Shaping a Helical Minibinder Against a Bacterial DUF86 Protein

The target is a bacterial protein containing a DUF86 domain. The binding site is a largely helical surface, with adjoining loops, where nonpolar side chains lie among charged ones.

Target sequence: MIRRRLQKLGEHLDILRKTQQYSRSEFVDDPHLYGSAERFLQLSIEAINDVASHVAVDENLGAAERAQDLPHIFESEGLIGGELRDQWADMIGFRNVLVHDYIDIDRTIVHDAIQNRLGEIERLRSVFARYL

Starting binder, a 75-residue minibinder: MSESESSEDRYDDRFREIMRLAFRIARRLAAANGGDDNRYSWFVWRLIREAAERIDRGDEPLTEEEVAEIYRETQ

Predicted complex (target, then binder):
């Protein structure tokens, strides 16, 4: 379960990294680019959270009632630092924005996530790789 | 149908409600100020974090003045 989900996450990140080649104006004006990016960002964040929930139960760290519990659980156990905890919490909130009414979302924030925040998702993937 | 939603579903619905208001205000503020894309992104990430924290604390949703304050803080 964990191995397959982390492999899929890697595939999603590869697709998202290829999207980095486009400028902001190219990205926000092309539904093929932002639609793909929004979907793979959502799937990436969901994969992180699913793996984290599984690990939290299996390692007796506590059961999360909500996705936002997960960064705090892992930080309190010393498994991640405060910076990564906050970055992960940001991504959970961002995922909520992605899964709901797209008409309200400003695609510049999606482009920013692609350009500047994929490394945070990769660091979380590395944290969870130790549970393989 | 049943309204027995999970704690996660109720959180998601409330978060979405807060963020729709915040994005509407954010667009007005960005238009008025001639938007720097880097500063605008920092503003939106700050809104996302603040919305989540308010739900966790049980605080009221962000007001227009509170969104404007966050905007000024991130410029």
């Amino acid at each position: 379960m964990i191995r397959r989900r982390l492999q899929k996450l890697g595939e999603h990140l590869d697709i998202l990294r290829k999207t980095q080649q486009y400028s902001r104006s190219e990205f926000v004006d092309d539904p093929h680019l932002y639609g793909s990016a929004e979907r793979f960002l959502q799937l990436s964040i969901e994969a992180i959270n699913d793996v984290a929930s599984h690990v939290a139960v299996d390692e007796n760290l506590g059961a999360a009632e909500r996705a936002q519990d997960l960064p705090h659980i892992f930080e309190s156990e010393g498994l991640i630092g405060g910076e990564l905890r906050d970055q992960w919490a940001d991504m959970i909130g961002f995922r909520n924005v992605l899964v709901h009414d797209y008409i309200d979302i400003d695609r510049t924030i999606v482009h920013d996530a692609i350009q500047n925040r994929l490394g945070e998702i990769e660091r979380l993937r590395s944290v969870f790789a130790r549970y393989l | 149908m049943s309204e027995s939603e999970s704690s996660e579903d109720r959180y998601d619905d409330r978060f979405r409600e807060i963020m729709r208001l915040a994005f509407r205000i954010a667009r007005r503020l960005a238009a008025a100020n001639g938007g720097d894309d880097n500063r605008y992104s920092w503003f939106v990430w700050r809104l996302i974090r603040e919305a989540a924290e308010r739900i966790d604390r049980g605080d009221e949703p962000l007001t227009e003045e509170e969104v404007a304050e966050i905007y000024r803080e991130t410029q």

The binder's first helix runs past target R66, N96, V97 and H100, while its second lies across target D90, F94 and I109. All structures and binding outcomes here come from computation, and none has been measured. Each design is made from, and compared with, the best one so far, called the parent. Mutations always refer to the binder.

The first design carries F15L, and the modeled complex suggests much looser binding than in the parent. In the binder's first helix, the F15 ring rests on target G93, N96 and V97, whereas leucine reaches only N96. Binder R16 also loses its hydrogen bond to target H100. Glycine leaves room on a helix surface, which a broad ring probably fills better than a short, branched side chain.

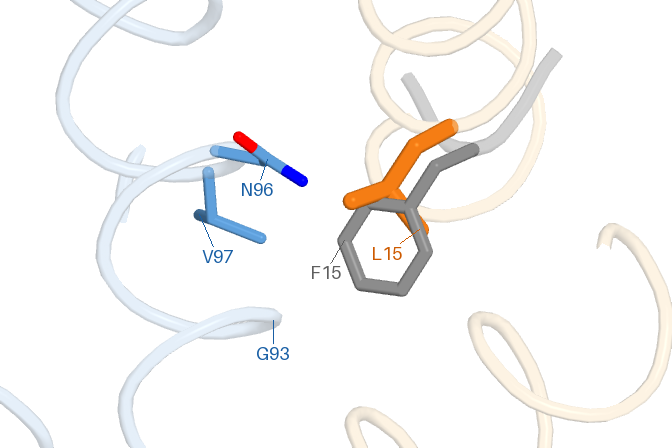
F15L beside target G93, N96 and V97, with the old side chain gray, the new one orange and target residues blue. Dashes in these pictures mark polar contacts in a single prediction; the text goes by what most predictions agree on, which may be fewer bonds.

With R49N, in the second helix, predicted binding suffers severely. The parent's arginine lies against target D86 and forms a salt bridge with D90, despite the like charge of target R117 nearby. Asparagine is shorter and neutral, and the model finds no reliable placement for this binder. The lost charge pairing is a likely cause.

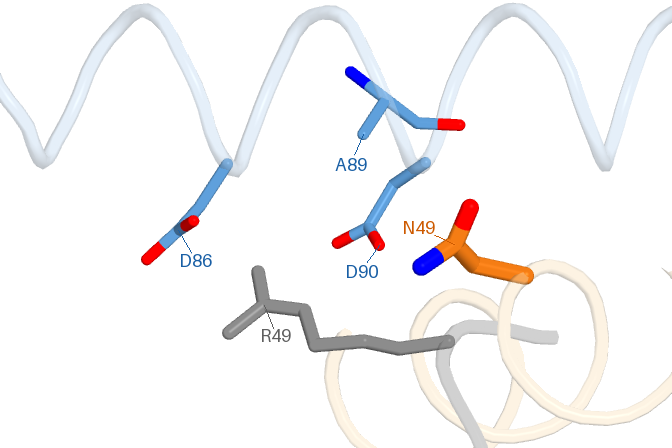
R49N with target D86, A89 and D90.

Together, E8W and D37H are predicted to reduce binding. Binder E8, in the first helix, contacts target R66 and hydrogen-bonds to the A67 backbone. Tryptophan spreads farther, onto target N49, S53 and L70, and hydrogen-bonds to D50, but the binder shifts position. In the second helix, H37 still touches target R24 but lacks aspartate's salt bridge. Either mutation could be responsible; a wider footprint is no guarantee of improvement.

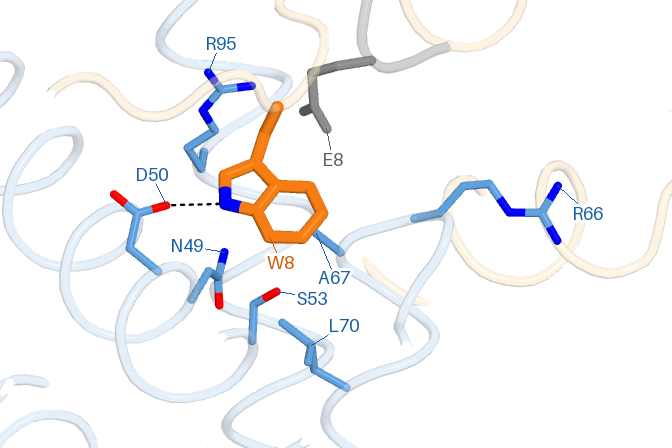
E8W with target N49, D50, S53, R66, A67, L70 and R95, the old binder overlaid on the new pose.

E8A alone is unfavorable for predicted binding. Alanine keeps no steady hold on the target, and neighboring binder Y11 loses contact with target R66. Position 8 appears to need enough length and polarity to reach the A67 backbone.

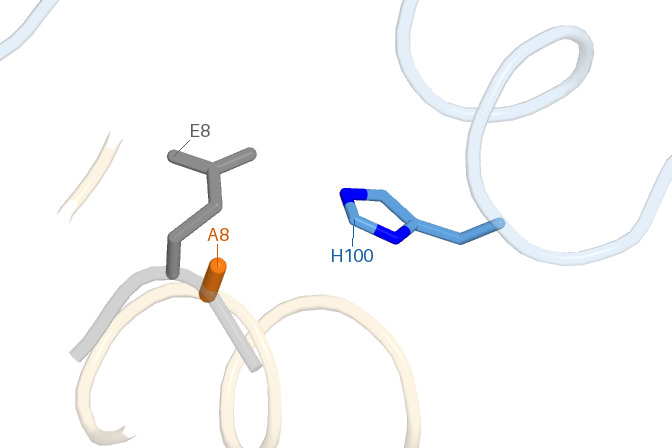
E8A with target H100, the old binder overlaid on the new pose.

The model suggests that combining F15S and W45S greatly loosens binding. W45, in the binder's second helix, nestles against target D90, M91, F94, I109, A113 and R117 and hydrogen-bonds to D112. Serine can replace neither this large surface nor that of F15, and no dependable complex emerges. With both rings gone at once, their contributions cannot be separated.

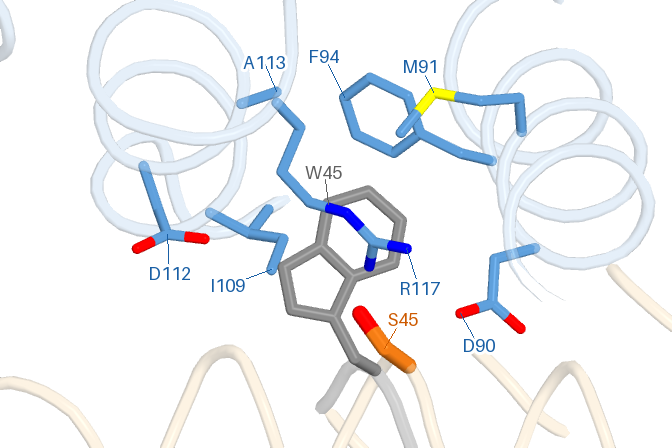
W45S with target D90, M91, F94, I109, D112, A113 and R117, the variant overlaid on the parent's pose.

When S7W is introduced, computed binding suffers. The serine, early in the first helix, only grazes target E65 and R66. Tryptophan finds no lasting contact, and binder Y11 again parts from target R66. The added bulk may disturb this edge of the interface while supplying nothing in return.

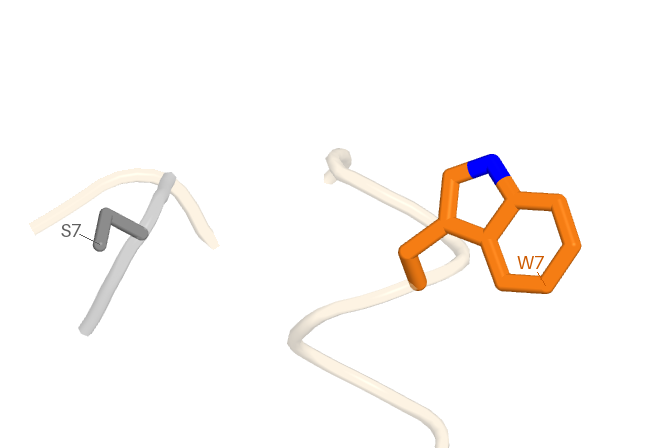
S7W, the old binder overlaid on the new pose, with no target residue near enough to draw.

In this binder, Y40H with R49N sharply reduces predicted binding. The parent's Y40, in the second helix, leans on target D106, and R49 pairs with target D90; the variant cannot be placed with confidence. Since R49N has a similar effect alone, this design says little about histidine at position 40.

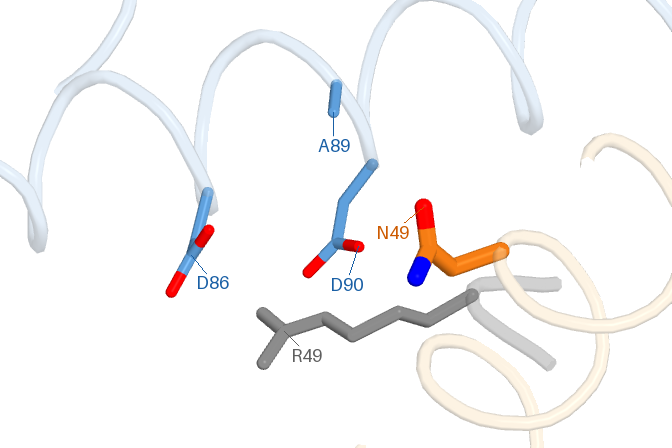
R49N with target D86, A89 and D90.

The pair M19I and V44N is strongly unfavorable for modeled binding. Binder M19, in the first helix, just brushes target V97, while V44, in the second, sits against target I109. The variant has no well-defined pose. A polar amide facing isoleucine could be costly, as could a beta-branched residue within the first helix, but neither change is isolated.

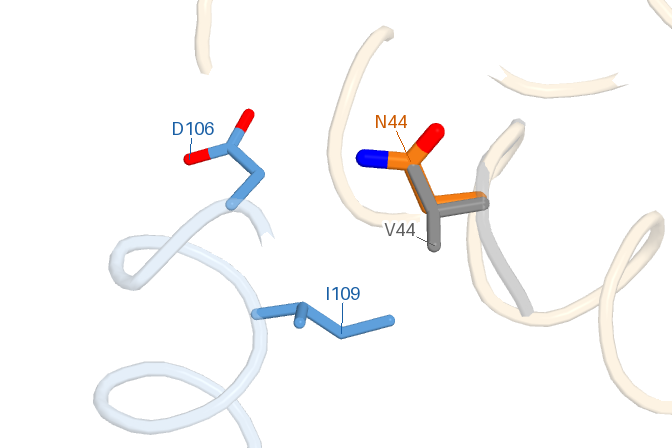
V44N with target D106 and I109.

Modeling suggests that R49H leaves binding far looser, again without a reliable complex. Histidine, like asparagine, is shorter than arginine, and it is mostly uncharged at neutral pH. Both substitutions fit the inference that the acidic patch at target D86 and D90 calls for a long, positive side chain.

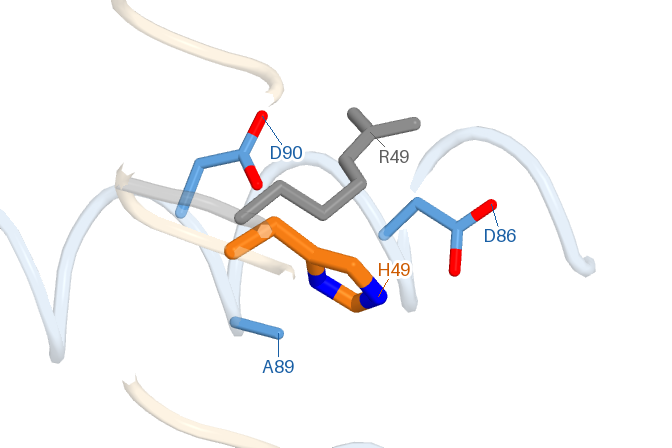
R49H with target D86, A89 and D90.

With D56A, binding is expected to suffer. This second-helix aspartate forms a salt bridge with target R66. Alanine instead touches target Q68 and hydrogen-bonds to R66 through the backbone, while binder Y11, F15 and R16 lose some of their contacts. New contacts elsewhere, including binder F23 against target I105 and D106, apparently do not compensate.

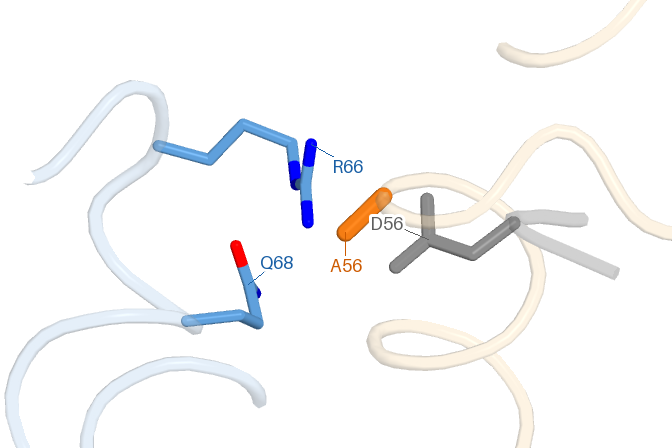
D56A with target R66 and Q68, the old binder overlaid on the new pose.

Introducing F23L and W45R greatly reduces predicted binding, and the binder's placement becomes uncertain. F23, in the first helix, normally rests on target V97. Arginine at position 45 would bring positive charge into a partly nonpolar patch beside target R117. That mismatch is a plausible explanation, although the smaller side chain at position 23 may share the responsibility.

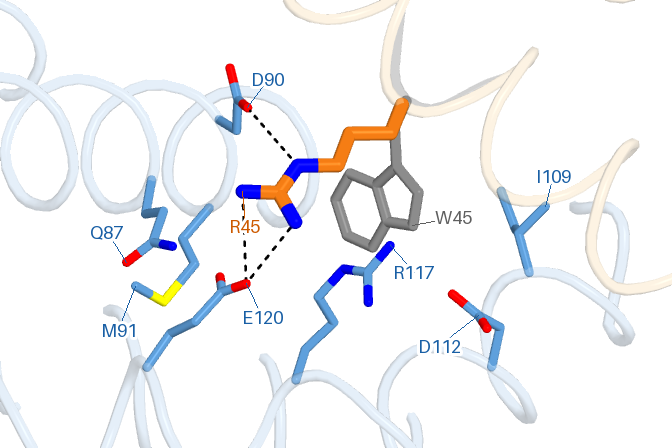
W45R with target Q87, D90, M91, I109, D112, R117 and E120.

M19L is essentially neutral for predicted binding, so the parent stays. Leucine skims target V97 as methionine does, and although binder F15 loses its contact with V97, there is no clear cost. This peripheral position seems to tolerate a nonpolar residue of similar size.

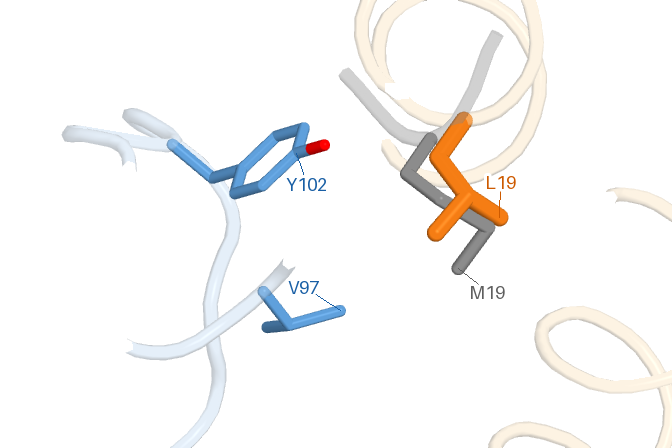
M19L with target V97 and Y102.

The modeled complex suggests that Y11R with D37E loosens binding. Binder Y11 lies against target R66 and Q68, but arginine makes no stable contact there, perhaps because R66 repels it. E37 preserves the salt bridge to target R24, while binder Y40 leaves target D106. Position 11 is the likelier cause, though the paired mutations leave this open.

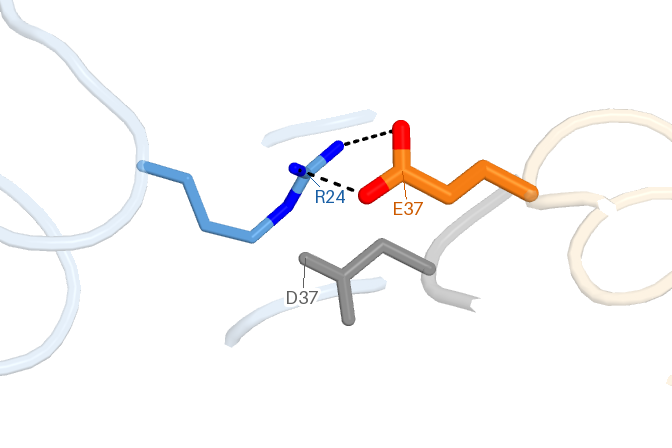
D37E with target R24.

With F15M, computed binding suffers heavily. Methionine gives up target G93, N96 and V97 for Y102, the binder shifts, and its R16 loses touch with target H100. Neither leucine nor methionine substitutes for phenylalanine, which suggests that the ring's flat shape matters beyond its hydrophobicity.

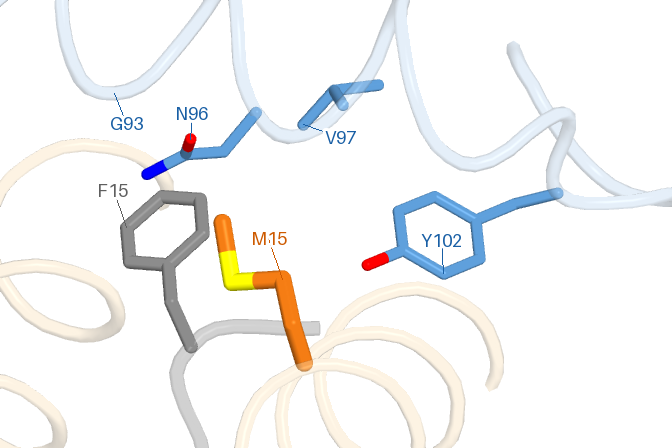
F15M with target G93, N96, V97 and Y102.

In this binder, D12N boosts predicted binding, and the design becomes the new parent. Both aspartate and asparagine at this first-helix position hydrogen-bond to target N96, so the contacts do not explain the gain. One possibility is that a neutral amide loses its surrounding water more easily than a carboxylate does.

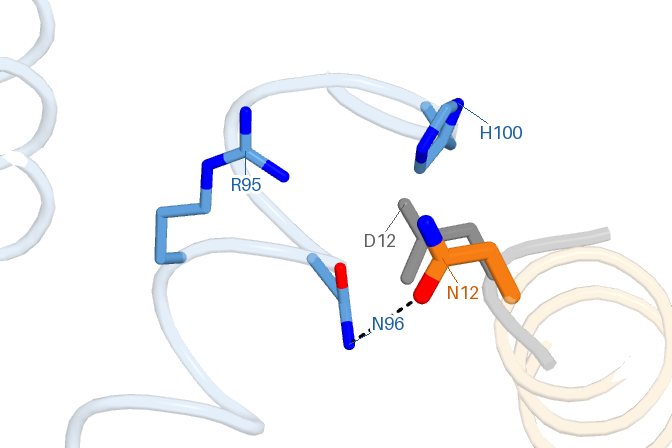
D12N with target R95, N96 and H100.

The combination of R16L and Y40K is about neutral for modeled binding and is not kept. L16 retains contact with target H100 and adds I103, while K40 turns a simple contact with target D106 into a salt bridge. Binder F23, however, separates from target V97. Gains and losses may cancel, or both positions may simply be tolerant.

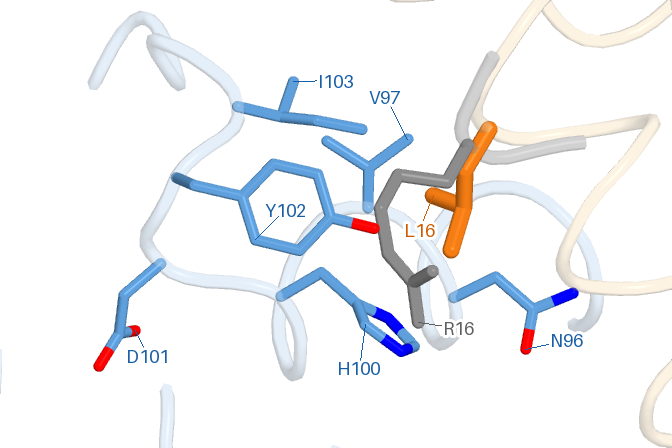
R16L with target N96, V97, H100, D101, Y102 and I103.

The model suggests that E8Q with A52Q tightens binding, and both mutations join D12N in the parent. Q8 keeps glutamate's contact with target R66 and its hydrogen bond to the A67 backbone, and adds a hydrogen bond to Q68. In the second helix, A52 scarcely reaches target Q68, whereas glutamine hydrogen-bonds to the backbone at target A89 and G93. Binder M19 also settles against target Y102. Amides can both donate and accept hydrogen bonds, which may help at either position, but the credit belongs to the pair.

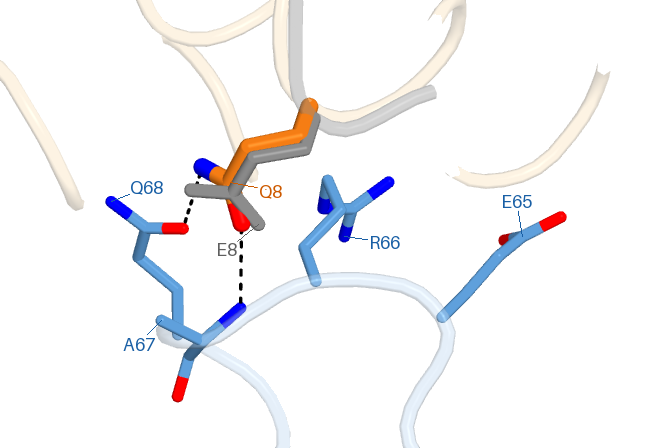
E8Q with target E65, R66, A67 and Q68.

With Q52N, predicted binding suffers. Asparagine, one methylene shorter, keeps the hydrogen bond to target A89 but misses G93. Farther away, binder D37 loses its salt bridge to target R24, and binder M19 leaves target Y102. Glutamine's length seems to let it engage both backbone sites with the rest of the binder in place.

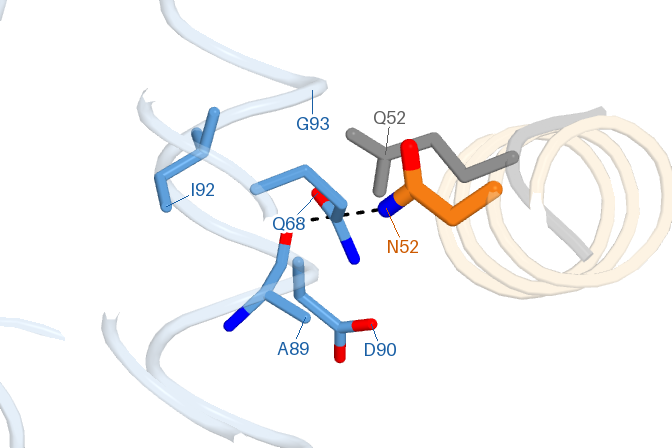
Q52N with target Q68, A89, D90, I92 and G93.

R20K does not appreciably alter predicted binding and is not adopted. Arginine and lysine at this first-helix position both make only glancing contact with target Y102, so the exchange preserves the charge and has little to disturb.

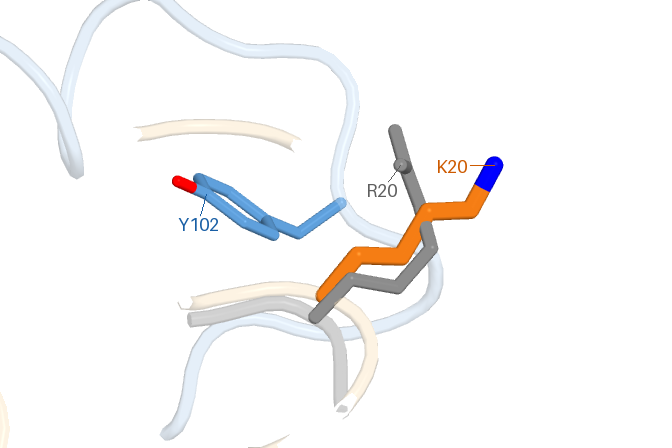
R20K with target Y102.

The best design overall carries E8Q, D12N and A52Q. Its interface is modeled with confidence, and it is predicted to bind far better than the starting binder.

Final sequence: MSESESSQDRYNDRFREIMRLAFRIARRLAAANGGDDNRYSWFVWRLIREAQERIDRGDEPLTEEEVAEIYRETQ

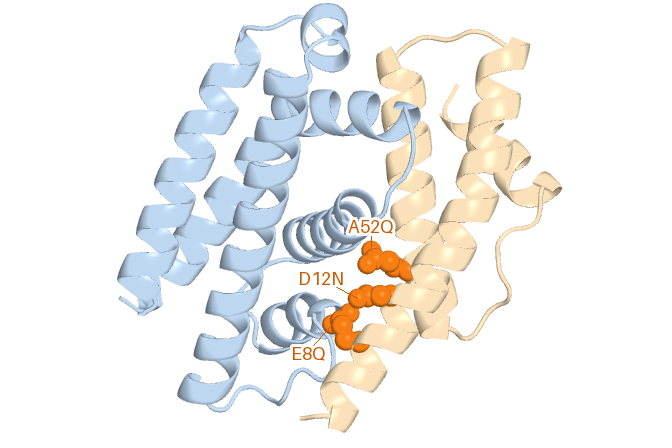
The final complex, with the target pale blue, the binder pale orange and the side chains that differ from the start as orange spheres.

The predictions favor a binder that covers this target's nonpolar center with phenylalanine at position 15, over target G93, N96 and V97, and holds a long positive side chain at position 49, paired with target D90. These have the clearest support from single mutations. Binder W45 spans the patch around target M91, F94 and I109, with F23, V44 and I48 adding nonpolar contacts, though W45, F23 and V44 are changed only in pairs and I48 is untested.

Around this center, the predictions favor amides: asparagine at position 12, glutamine at 52 to reach the target backbone, and, with less direct evidence, glutamine at 8. They also support keeping Y11 against target R66, an acid at 37 opposite target R24, and D56, although its salt bridge is not evident in the final model. Positions 19 and 20 accept the conservative changes M19L and R20K. The changes to avoid, according to the models, are removing the central aromatic rings, neutralizing position 49, shortening the side chains at 8 or 52, and crowding the edge near target R66 with tryptophan.